# Substitutions in a nanobody designed against a Campylobacter DUF91 domain-containing protein

Target sequence: MNRLLKIDKLIKQRTDKIITCSELNKELVFECNGILFTLIKVDDKTNILLNNQDIRCDYIITSNNTNEIALFIELKGSDISHAFRQIQTMKDRFSKEYLKVYGAIIYSGSPFRTIIQNSIQKAKKSGFKNVFVNRSSLVLKYIKNEIKK

Starting nanobody (both chains numbered sequentially): QVQLQESGGGLVQAGGSLRLSCAASGRSFRSYIMGWFRQAPGKEREFVATVTRVGSYIVYADFVKGRFTLSRDNAKNMVYLQMNSLKPEDTAVYYCGANSDDFGFFKPEDYEYWGQGTQVTVSS

Folding the sequences together gives this model.
Amino acid sequence: MNRLLKIDKLIKQRTDKIITCSELNKELVFECNGILFTLIKVDDKTNILLNNQDIRCDYIITSNNTNEIALFIELKGSDISHAFRQIQTMKDRFSKEYLKVYGAIIYSGSPFRTIIQNSIQKAKKSGFKNVFVNRSSLVLKYIKNEIKK
Amino acid sequence: QVQLQESGGGLVQAGGSLRLSCAASGRSFRSYIMGWFRQAPGKEREFVATVTRVGSYIVYADFVKGRFTLSRDNAKNMVYLQMNSLKPEDTAVYYCGANSDDFGFFKPEDYEYWGQGTQVTVSS
Repeated sequence: MNRLLKIDKLIKQRTDKIITCSELNKELVFECNGILFTLIKVDDKTNILLNNQDIRCDYIITSNNTNEIALFIELKGSDISHAFRQIQTMKDRFSKEYLKVYGAIIYSGSPFRTIIQNSIQKAKKSGFKNVFVNRSSLVLKYIKNEIKK
Repeated sequence: QVQLQESGGGLVQAGGSLRLSCAASGRSFRSYIMGWFRQAPGKEREFVATVTRVGSYIVYADFVKGRFTLSRDNAKNMVYLQMNSLKPEDTAVYYCGANSDDFGFFKPEDYEYWGQGTQVTVSS
């Protein structure tokens, strides 16, 4: 059974339409396109999945009742290296339950583009299908069993 | 909670333009998804457009067909609906709505707070 779907108290939304994740001035929007997805808020205070000291991402979007897709989402800061570590740690912990694992990082600040591109390539070599990185906002879509921009 | 006040309605000839404004007062405007709806006499309130909290994503009803543009200014606590190429069928009371939930965009029931509405009348 999928561990992420067992935790009803962390589930913020189940929908086949549109999911939004927001922190301060940053936002991710996910178009479900008629497939049921679950939004999970990973909260330090309700650490059912994780110890308080564990590195974690902010949100997870996962396909409901299928072990097909997980999207690990970080909406923090200008520290791109730390954001990649956060989603990598979540992937290493939970990816065995999913066929396709994605990352999304929405950042503030102005990291060099080459650093972002190199980190994306490294993440793909470690098993992410893709990692989407954008400043301030990001819109993603579920199309034909994949997450795309 | 938030209090909403629409303005900018009026009488305009077909093909003309109007800019509707929604001023928000009270707490945490930035925490709300904001939408515009309209209601013609004898009809149900219908979805026009909605914008997410940061303003990065906007959904329009099909009948808009590129004629309306929705925007929000979180520094000024304002939402704007620029309406171009107006048709007599656009005649209605236009309402601004606020929704604090992470889901639900398209139905009046998804919105917790409403303004009083502003009348738009498009003559032929």

All structures and binding outcomes described here were predicted computationally, and none was measured.

## R53I+F106I

Arg53 in CDR2 hydrogen-bonded through its backbone to target Glu27, and Phe106 in CDR3 grazed target Lys17 and Ile18. With isoleucine at both positions, the mutant was expected to be a much weaker binder, and the starting sequence remained the working design. No reliable binding arrangement emerged, so the loss could not be traced to particular contacts or to either substitution.

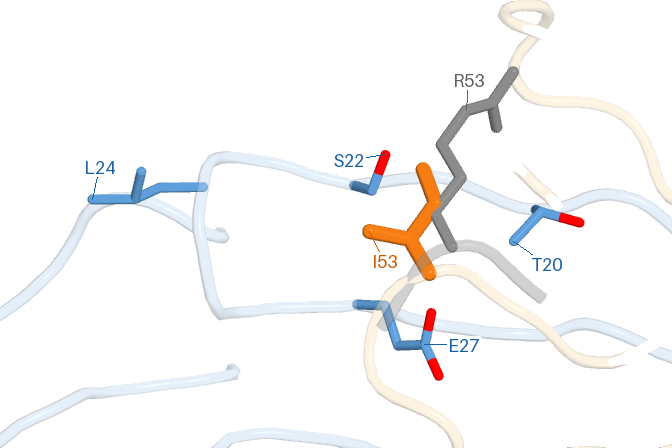
R53I near target Thr20, Ser22, Leu24 and Glu27, with the old side chain in gray, the new one in orange and target residues in blue. In every panel, a dashed line is a polar contact in that particular model; the discussion ignores those that don't recur across predictions.

## D102N+F105Y

In CDR3, the backbone of Asp102 hydrogen-bonded to target Thr20, while Phe105 lay against target Ile18 and Thr20. The mutant was expected to be a stronger binder and became the working design. Asn102 kept the original bond, reached the Thr20 backbone through both its main chain and its side chain, and touched target Leu39. Tyr105 retained Ile18, and binder Phe106 settled against target Lys17. An amide can donate a hydrogen bond where a carboxylate cannot, which may have suited this target strand, although the substitutions were not separated.

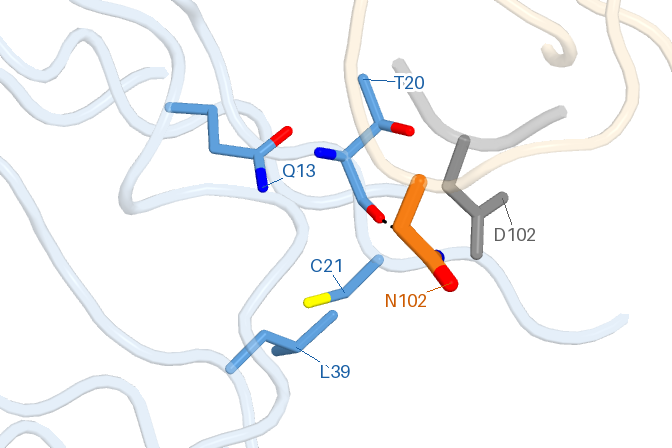
D102N beside target Gln13, Thr20, Cys21 and Leu39.

## D101S+F103T

Asp101 in CDR3 made only marginal contact with target Thr20, and nearby Phe103 now rested on target Ile19 and Leu39. Replacing both gave what was expected to be a stronger binder, and the pair was carried forward. Ser101 hydrogen-bonded to target Gln13, and Thr103 lay against target Thr15. Binder Asn102 also gained contact with Gln13, and binder Arg53 with target Ser22. Small hydroxyl side chains may have fitted this polar stretch better than a carboxylate and a bulky ring.

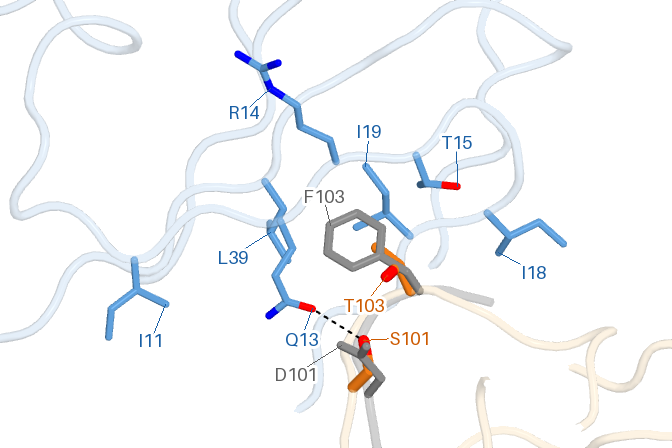
D101S+F103T with target residues including Gln13, Thr15, Ile19 and Leu39.

## N102M+T103M

Asn102 was hydrogen-bonded to target Gln13 and Thr20 and touched Leu39, while Thr103 contacted target Thr15. A far weaker binder was expected from the double methionine mutant, which was discarded. Met102 kept the backbone pairing with Thr20 and lay against target Cys21, Leu39 and Tyr59, but lost the other hydrogen bonds. Met103 shifted to target Arg14, Ile19 and Leu39. The added nonpolar contact apparently did not compensate for the lost polar fit.

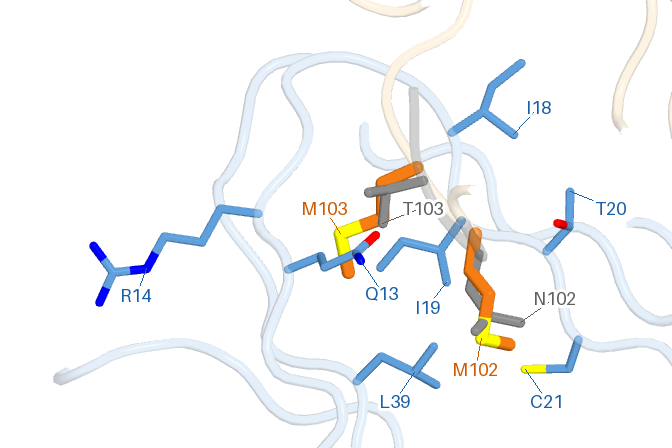
N102M+T103M among target Gln13, Arg14, Ile19, Thr20, Cys21 and Leu39.

## I58R

Ile58 in CDR2 had no consistent contact with the target. The arginine mutant was expected to bind about as well as the working design and was not adopted. Arg58 likewise stayed clear of the target, which probably explained the tolerance, although binder residues 53, 102 and 105 lost some contact with target Thr20.

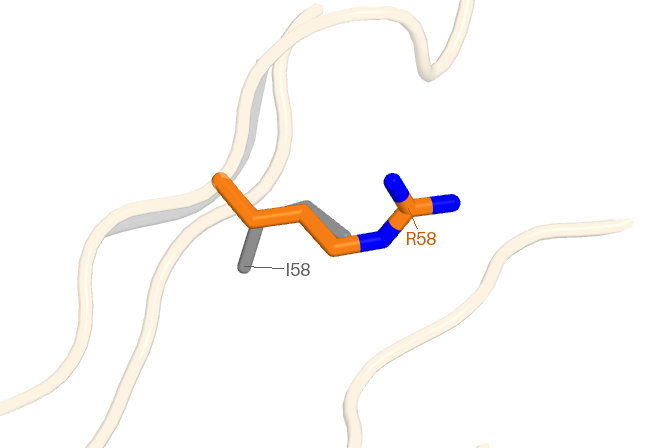
I58R, with no target residue close enough to be drawn.

## I33M

Ile33 in CDR1 only brushed target Thr20. With methionine there, the nanobody was expected to be a stronger binder, and this became the working design. Met33 itself made no persistent target contact. Elsewhere, binder Val54 gained target Lys26, Thr103 gained target Gln13, and the Ser56 backbone bonded to target Glu27, while a few contacts of binder residues 53, 102 and 105 disappeared. An indirect adjustment of the loops was possible, but the contacts gave no clear explanation.

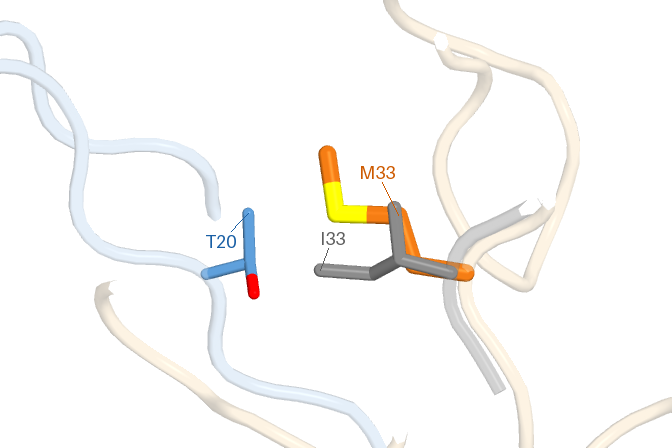
I33M near target Thr20.

## V54S+Y57L

In CDR2, Val54 lay along target Asn25, Lys26 and Glu27, with a backbone hydrogen bond to Glu27. Tyr57 covered target Ile18, Val29, Glu31 and Val139 and hydrogen-bonded to Glu31. This mutant was expected to be a weaker binder and was set aside. Ser54 added a side-chain bond to Glu27 but gave up valine's packing, and binder Thr52 and Ser56 lost their bonds to that glutamate. Leu57 neither reached Val139 nor bonded to Glu31. Reduced coverage at either position could have been responsible.

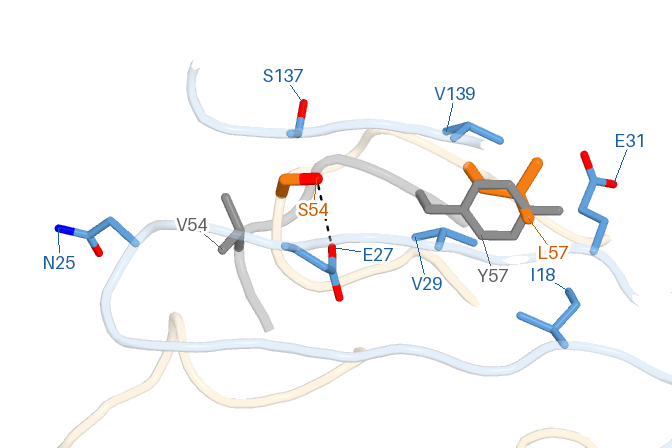
V54S+Y57L facing target Ile18, Asn25, Glu27, Val29, Glu31 and Val139.

## V59I+T103Q

Binder Val59 in CDR2 skimmed target Ile18, and Thr103 sat against target Gln13 and Thr15. The substitutions together were expected to yield a weaker binder, so neither was kept. Ile59 made firmer contact with Ile18, but Gln103 left its predecessor's partners for target Ile19, and binder Phe106 lost target Lys17. The longer side chain at 103 may have unsettled CDR3, although a cost from Ile59 could not be excluded.

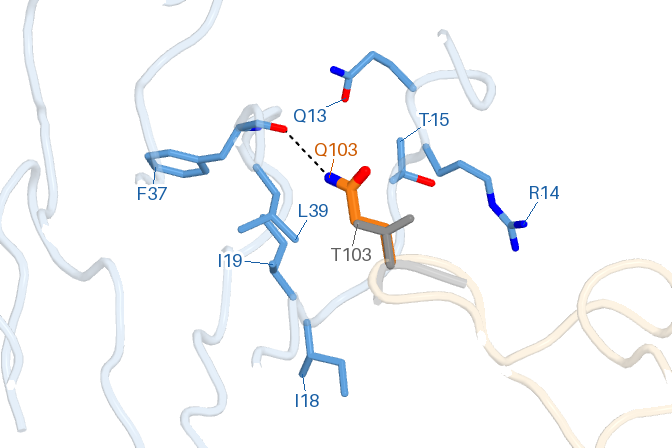
T103Q near target Gln13, Thr15, Ile19 and Leu39.

## V54I

Val54 contacted the target from loop residue Asn25 through Glu27. Expected binding was essentially unchanged with isoleucine, and valine was retained. Ile54 covered the same residues, although the backbone bonds from binder positions 54 and 56 to Glu27 were lost. Either branched hydrophobic side chain seemed adequate here.

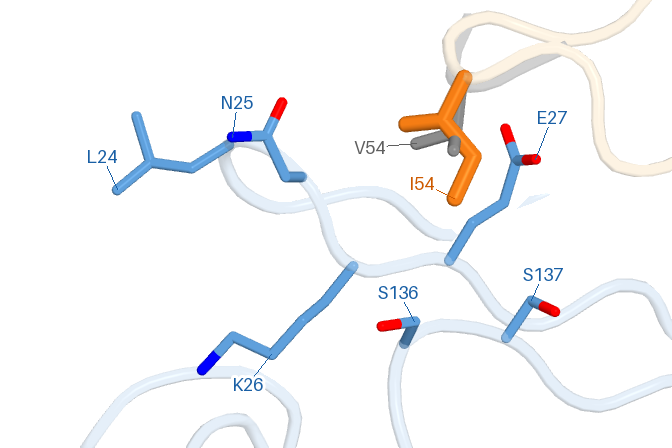
V54I alongside target Asn25, Lys26 and Glu27.

## P108A

Pro108 in CDR3 did not steadily engage the target. The alanine mutant was expected to be neither a stronger nor a weaker binder, and the working design stood. Ala108 also remained off the interface, suggesting that the loop did not depend on proline's rigidity.

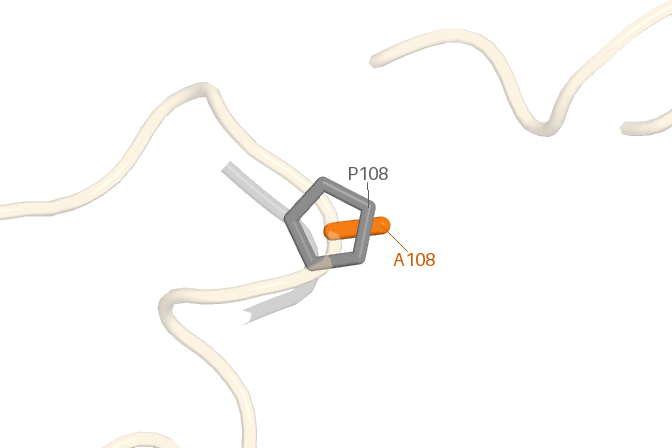
P108A, with no target residue within drawing range.

## F106N

Phe106 leaned on Lys17 in a target loop. Asparagine made little difference to expected binding and was not carried forward. Asn106 only grazed the lysine, and the backbone of binder Arg53 regained its bond to target Glu27. The aromatic contact thus appeared dispensable, which pointed tentatively to position 53 as the source of the R53I+F106I result.

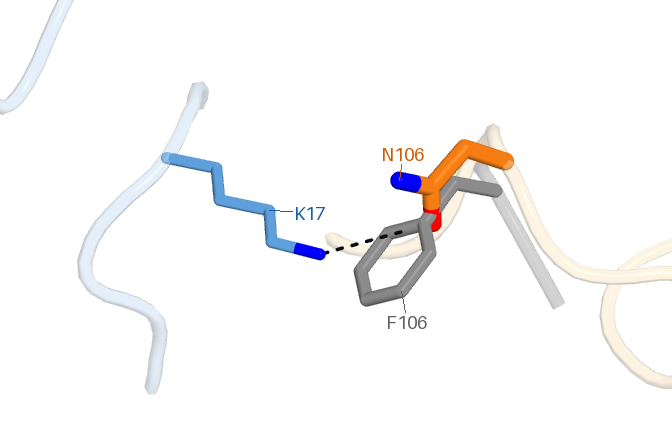
F106N next to target Lys17.

## R53G+V54T

Arg53 hydrogen-bonded to target Thr20 in the working design, and Val54 rested along target Asn25 to Glu27. The mutant was expected to be a markedly weaker binder and was dropped. Gly53 bonded to Glu27 through its backbone but offered nothing to Thr20. Thr54 added a side-chain bond to Glu27 while losing Asn25 and Lys26. Removal of arginine's long polar side chain, greater loop flexibility and poorer packing at 54 were all plausible causes.

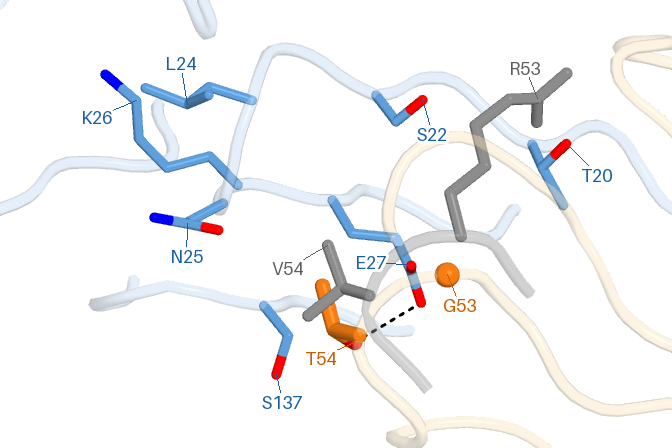
R53G+V54T with target Thr20, Ser22, Asn25, Lys26 and Glu27.

## S56N

Ser56 in CDR2 hydrogen-bonded to target Glu27 through both backbone and hydroxyl. A binder of similar strength was expected with asparagine, and serine stayed. Asn56 lost those bonds and only brushed target Ser137. They were apparently not essential, perhaps because binder Thr52 and Val54 still engaged Glu27.

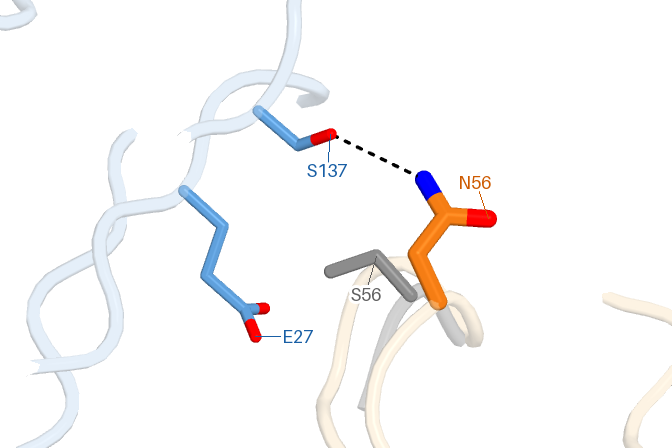
S56N near target Glu27 and Ser137.

## G55R+N102V

Gly55 in CDR2 lay just within reach of target Glu27. Asn102 touched target Leu39 and hydrogen-bonded to Thr20, its side chain engaging both the Thr20 backbone and target Lys41. The combination was expected to be a much weaker binder and was not retained. Arg55 made only slight contact with Glu27 despite its opposite charge, and binder Val54 lost target Lys26. Val102 preserved the main-chain bonds and the Leu39 contact but could not replace the amide's bonds. That loss may have mattered, as may strain from replacing a loop glycine.

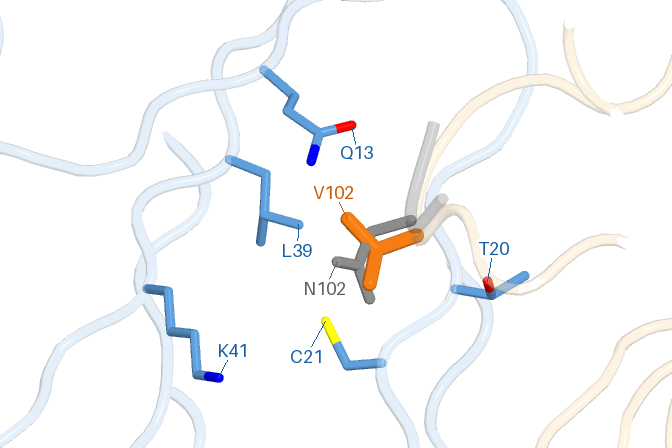
N102V beside target Gln13, Thr20, Leu39 and Lys41.

## Y57N+Y105I

Tyr57 spanned target Ile18, Val29, Glu31 and Val139, and Tyr105 lay on target Lys17 and Ile18. Without these rings, the nanobody was expected to be a far weaker binder, and both tyrosines were kept. Asn57 hydrogen-bonded to target Glu27 and Ser137 but retained only Val29 from the original patch. Ile105 touched Ile18 alone, and binder Asn102 lost its bond to target Lys41 and part of its bonding to Thr20. New polar contacts seemed a poor exchange for broad aromatic coverage.

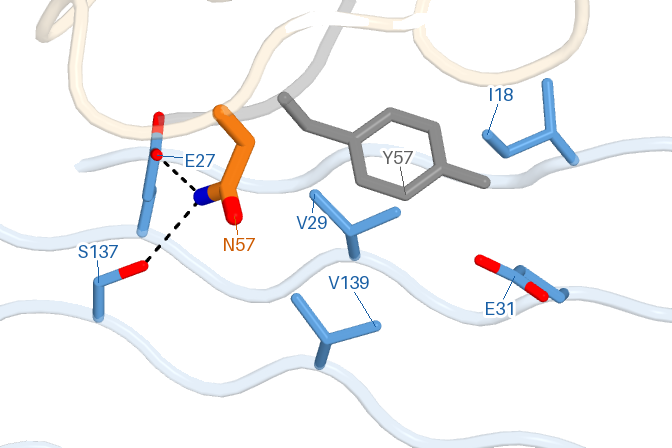
Y57N with target Ile18, Glu27, Val29, Glu31, Ser137 and Val139.

## Y57M+N102H

Tyr57 combined packing on the target strands with a hydrogen bond to Glu31, while Asn102 linked target Thr20 and Lys41. A weaker binder was expected from this mutant, leaving the working design unchanged. Like leucine, Met57 touched Ile18, Val29 and Glu31 but missed Val139 and the hydrogen bond. His102 maintained the Thr20 bonds and contacted target Gln13, Leu39 and Tyr59, but lost Lys41. Each replacement appeared to reproduce only part of the original residue's role.

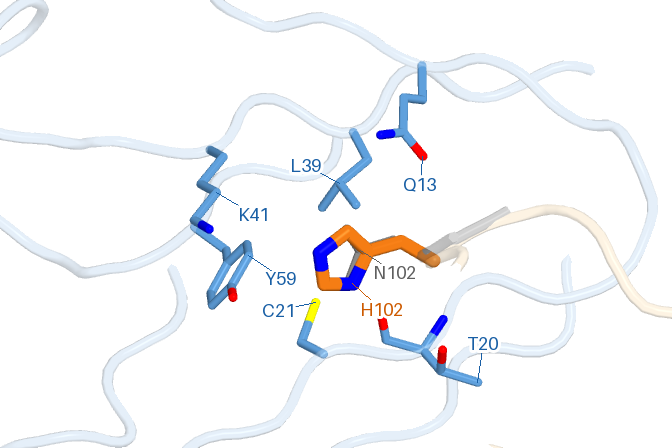
N102H among target Gln13, Thr20, Leu39, Lys41 and Tyr59.

## T103N+Y105H

Thr103 contacted target Gln13 and Thr15, and Tyr105 contacted target Lys17 and Ile18. The mutant was expected to be a weaker binder and was not taken forward. Asn103 made only glancing contacts, and His105 held Ile18 without Lys17. Binder Asp110 formed a salt bridge with target Arg14, but binder Lys107 also approached that like charge. Looser CDR3 packing probably outweighed any electrostatic benefit.

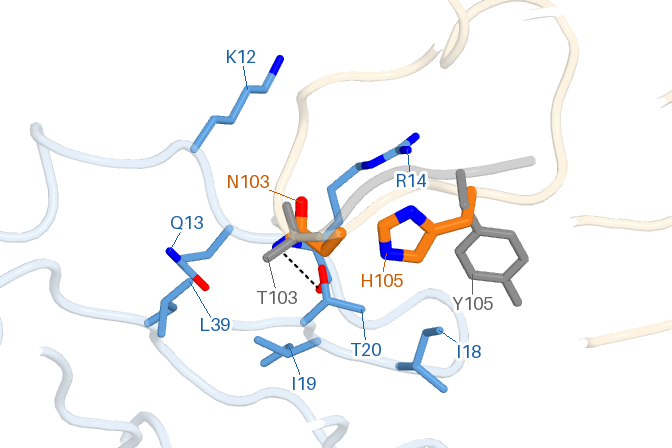
T103N+Y105H with target residues including Gln13, Arg14, Ile18 and Ile19.

## S56T

The backbone and hydroxyl of Ser56 both bonded to target Glu27. With threonine, expected binding stayed about level, and the substitution was not adopted. Thr56 preserved those bonds and added contact with target Ser137. Together with S56N, this suggested a position tolerant of small polar residues.

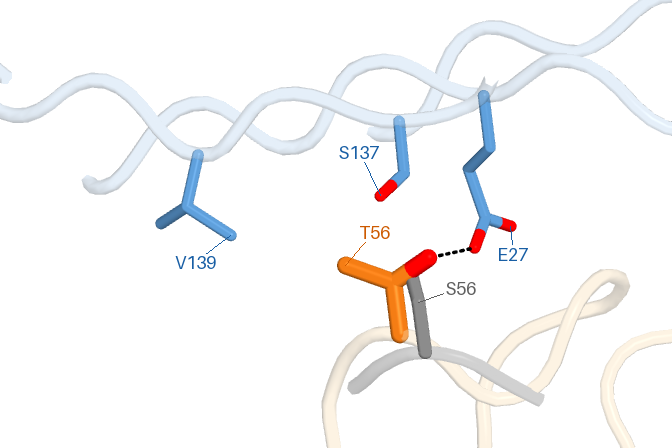
S56T near target Glu27, Ser137 and Val139.

## I33M+D101S+D102N+F103T+F105Y

The best design overall carried these five substitutions. It was expected to be a much stronger binder than the starting nanobody, and its interface was predicted with confidence.

Final sequence: QVQLQESGGGLVQAGGSLRLSCAASGRSFRSYMMGWFRQAPGKEREFVATVTRVGSYIVYADFVKGRFTLSRDNAKNMVYLQMNSLKPEDTAVYYCGANSSNTGYFKPEDYEYWGQGTQVTVSS

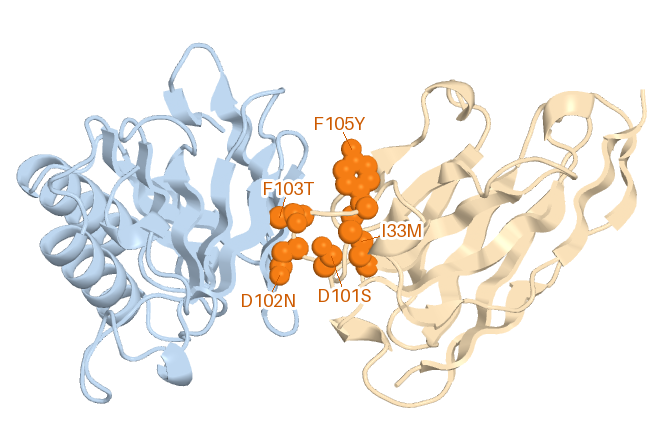
The final complex, with the target in pale blue, the nanobody in pale orange and side chains differing from the start as orange spheres.

## What the predictions favored against this target

The predictions favored a binder that combined aromatic coverage of the target's strands with closely fitted hydrogen bonds. In CDR3, Asn102 paired with target Thr20 and reached Lys41, Ser101 and Thr103 supplied small polar side chains near target Gln13 and Thr15, and Tyr105 covered target Lys17 and Ile18. In CDR2, Tyr57 spanned target Ile18, Val29 and Val139 while bonding to Glu31. Arg53 reached target Thr20, the Thr52 hydroxyl engaged target Glu27, and valine or isoleucine at 54 lay along target Asn25 to Glu27. Methionine was preferred to isoleucine at binder position 33, for no evident reason.

The changes to avoid were loss of Arg53 or Gly55, small polar residues at 54, nonaromatic residues at 57, replacement of Asn102, side chains larger than threonine at 103, and smaller ones than tyrosine at 105. All were tested in pairs, so their individual costs remained inferences. Binder positions 56, 58, 106 and 108 tolerated the single substitutions tried, without an expected gain in binding.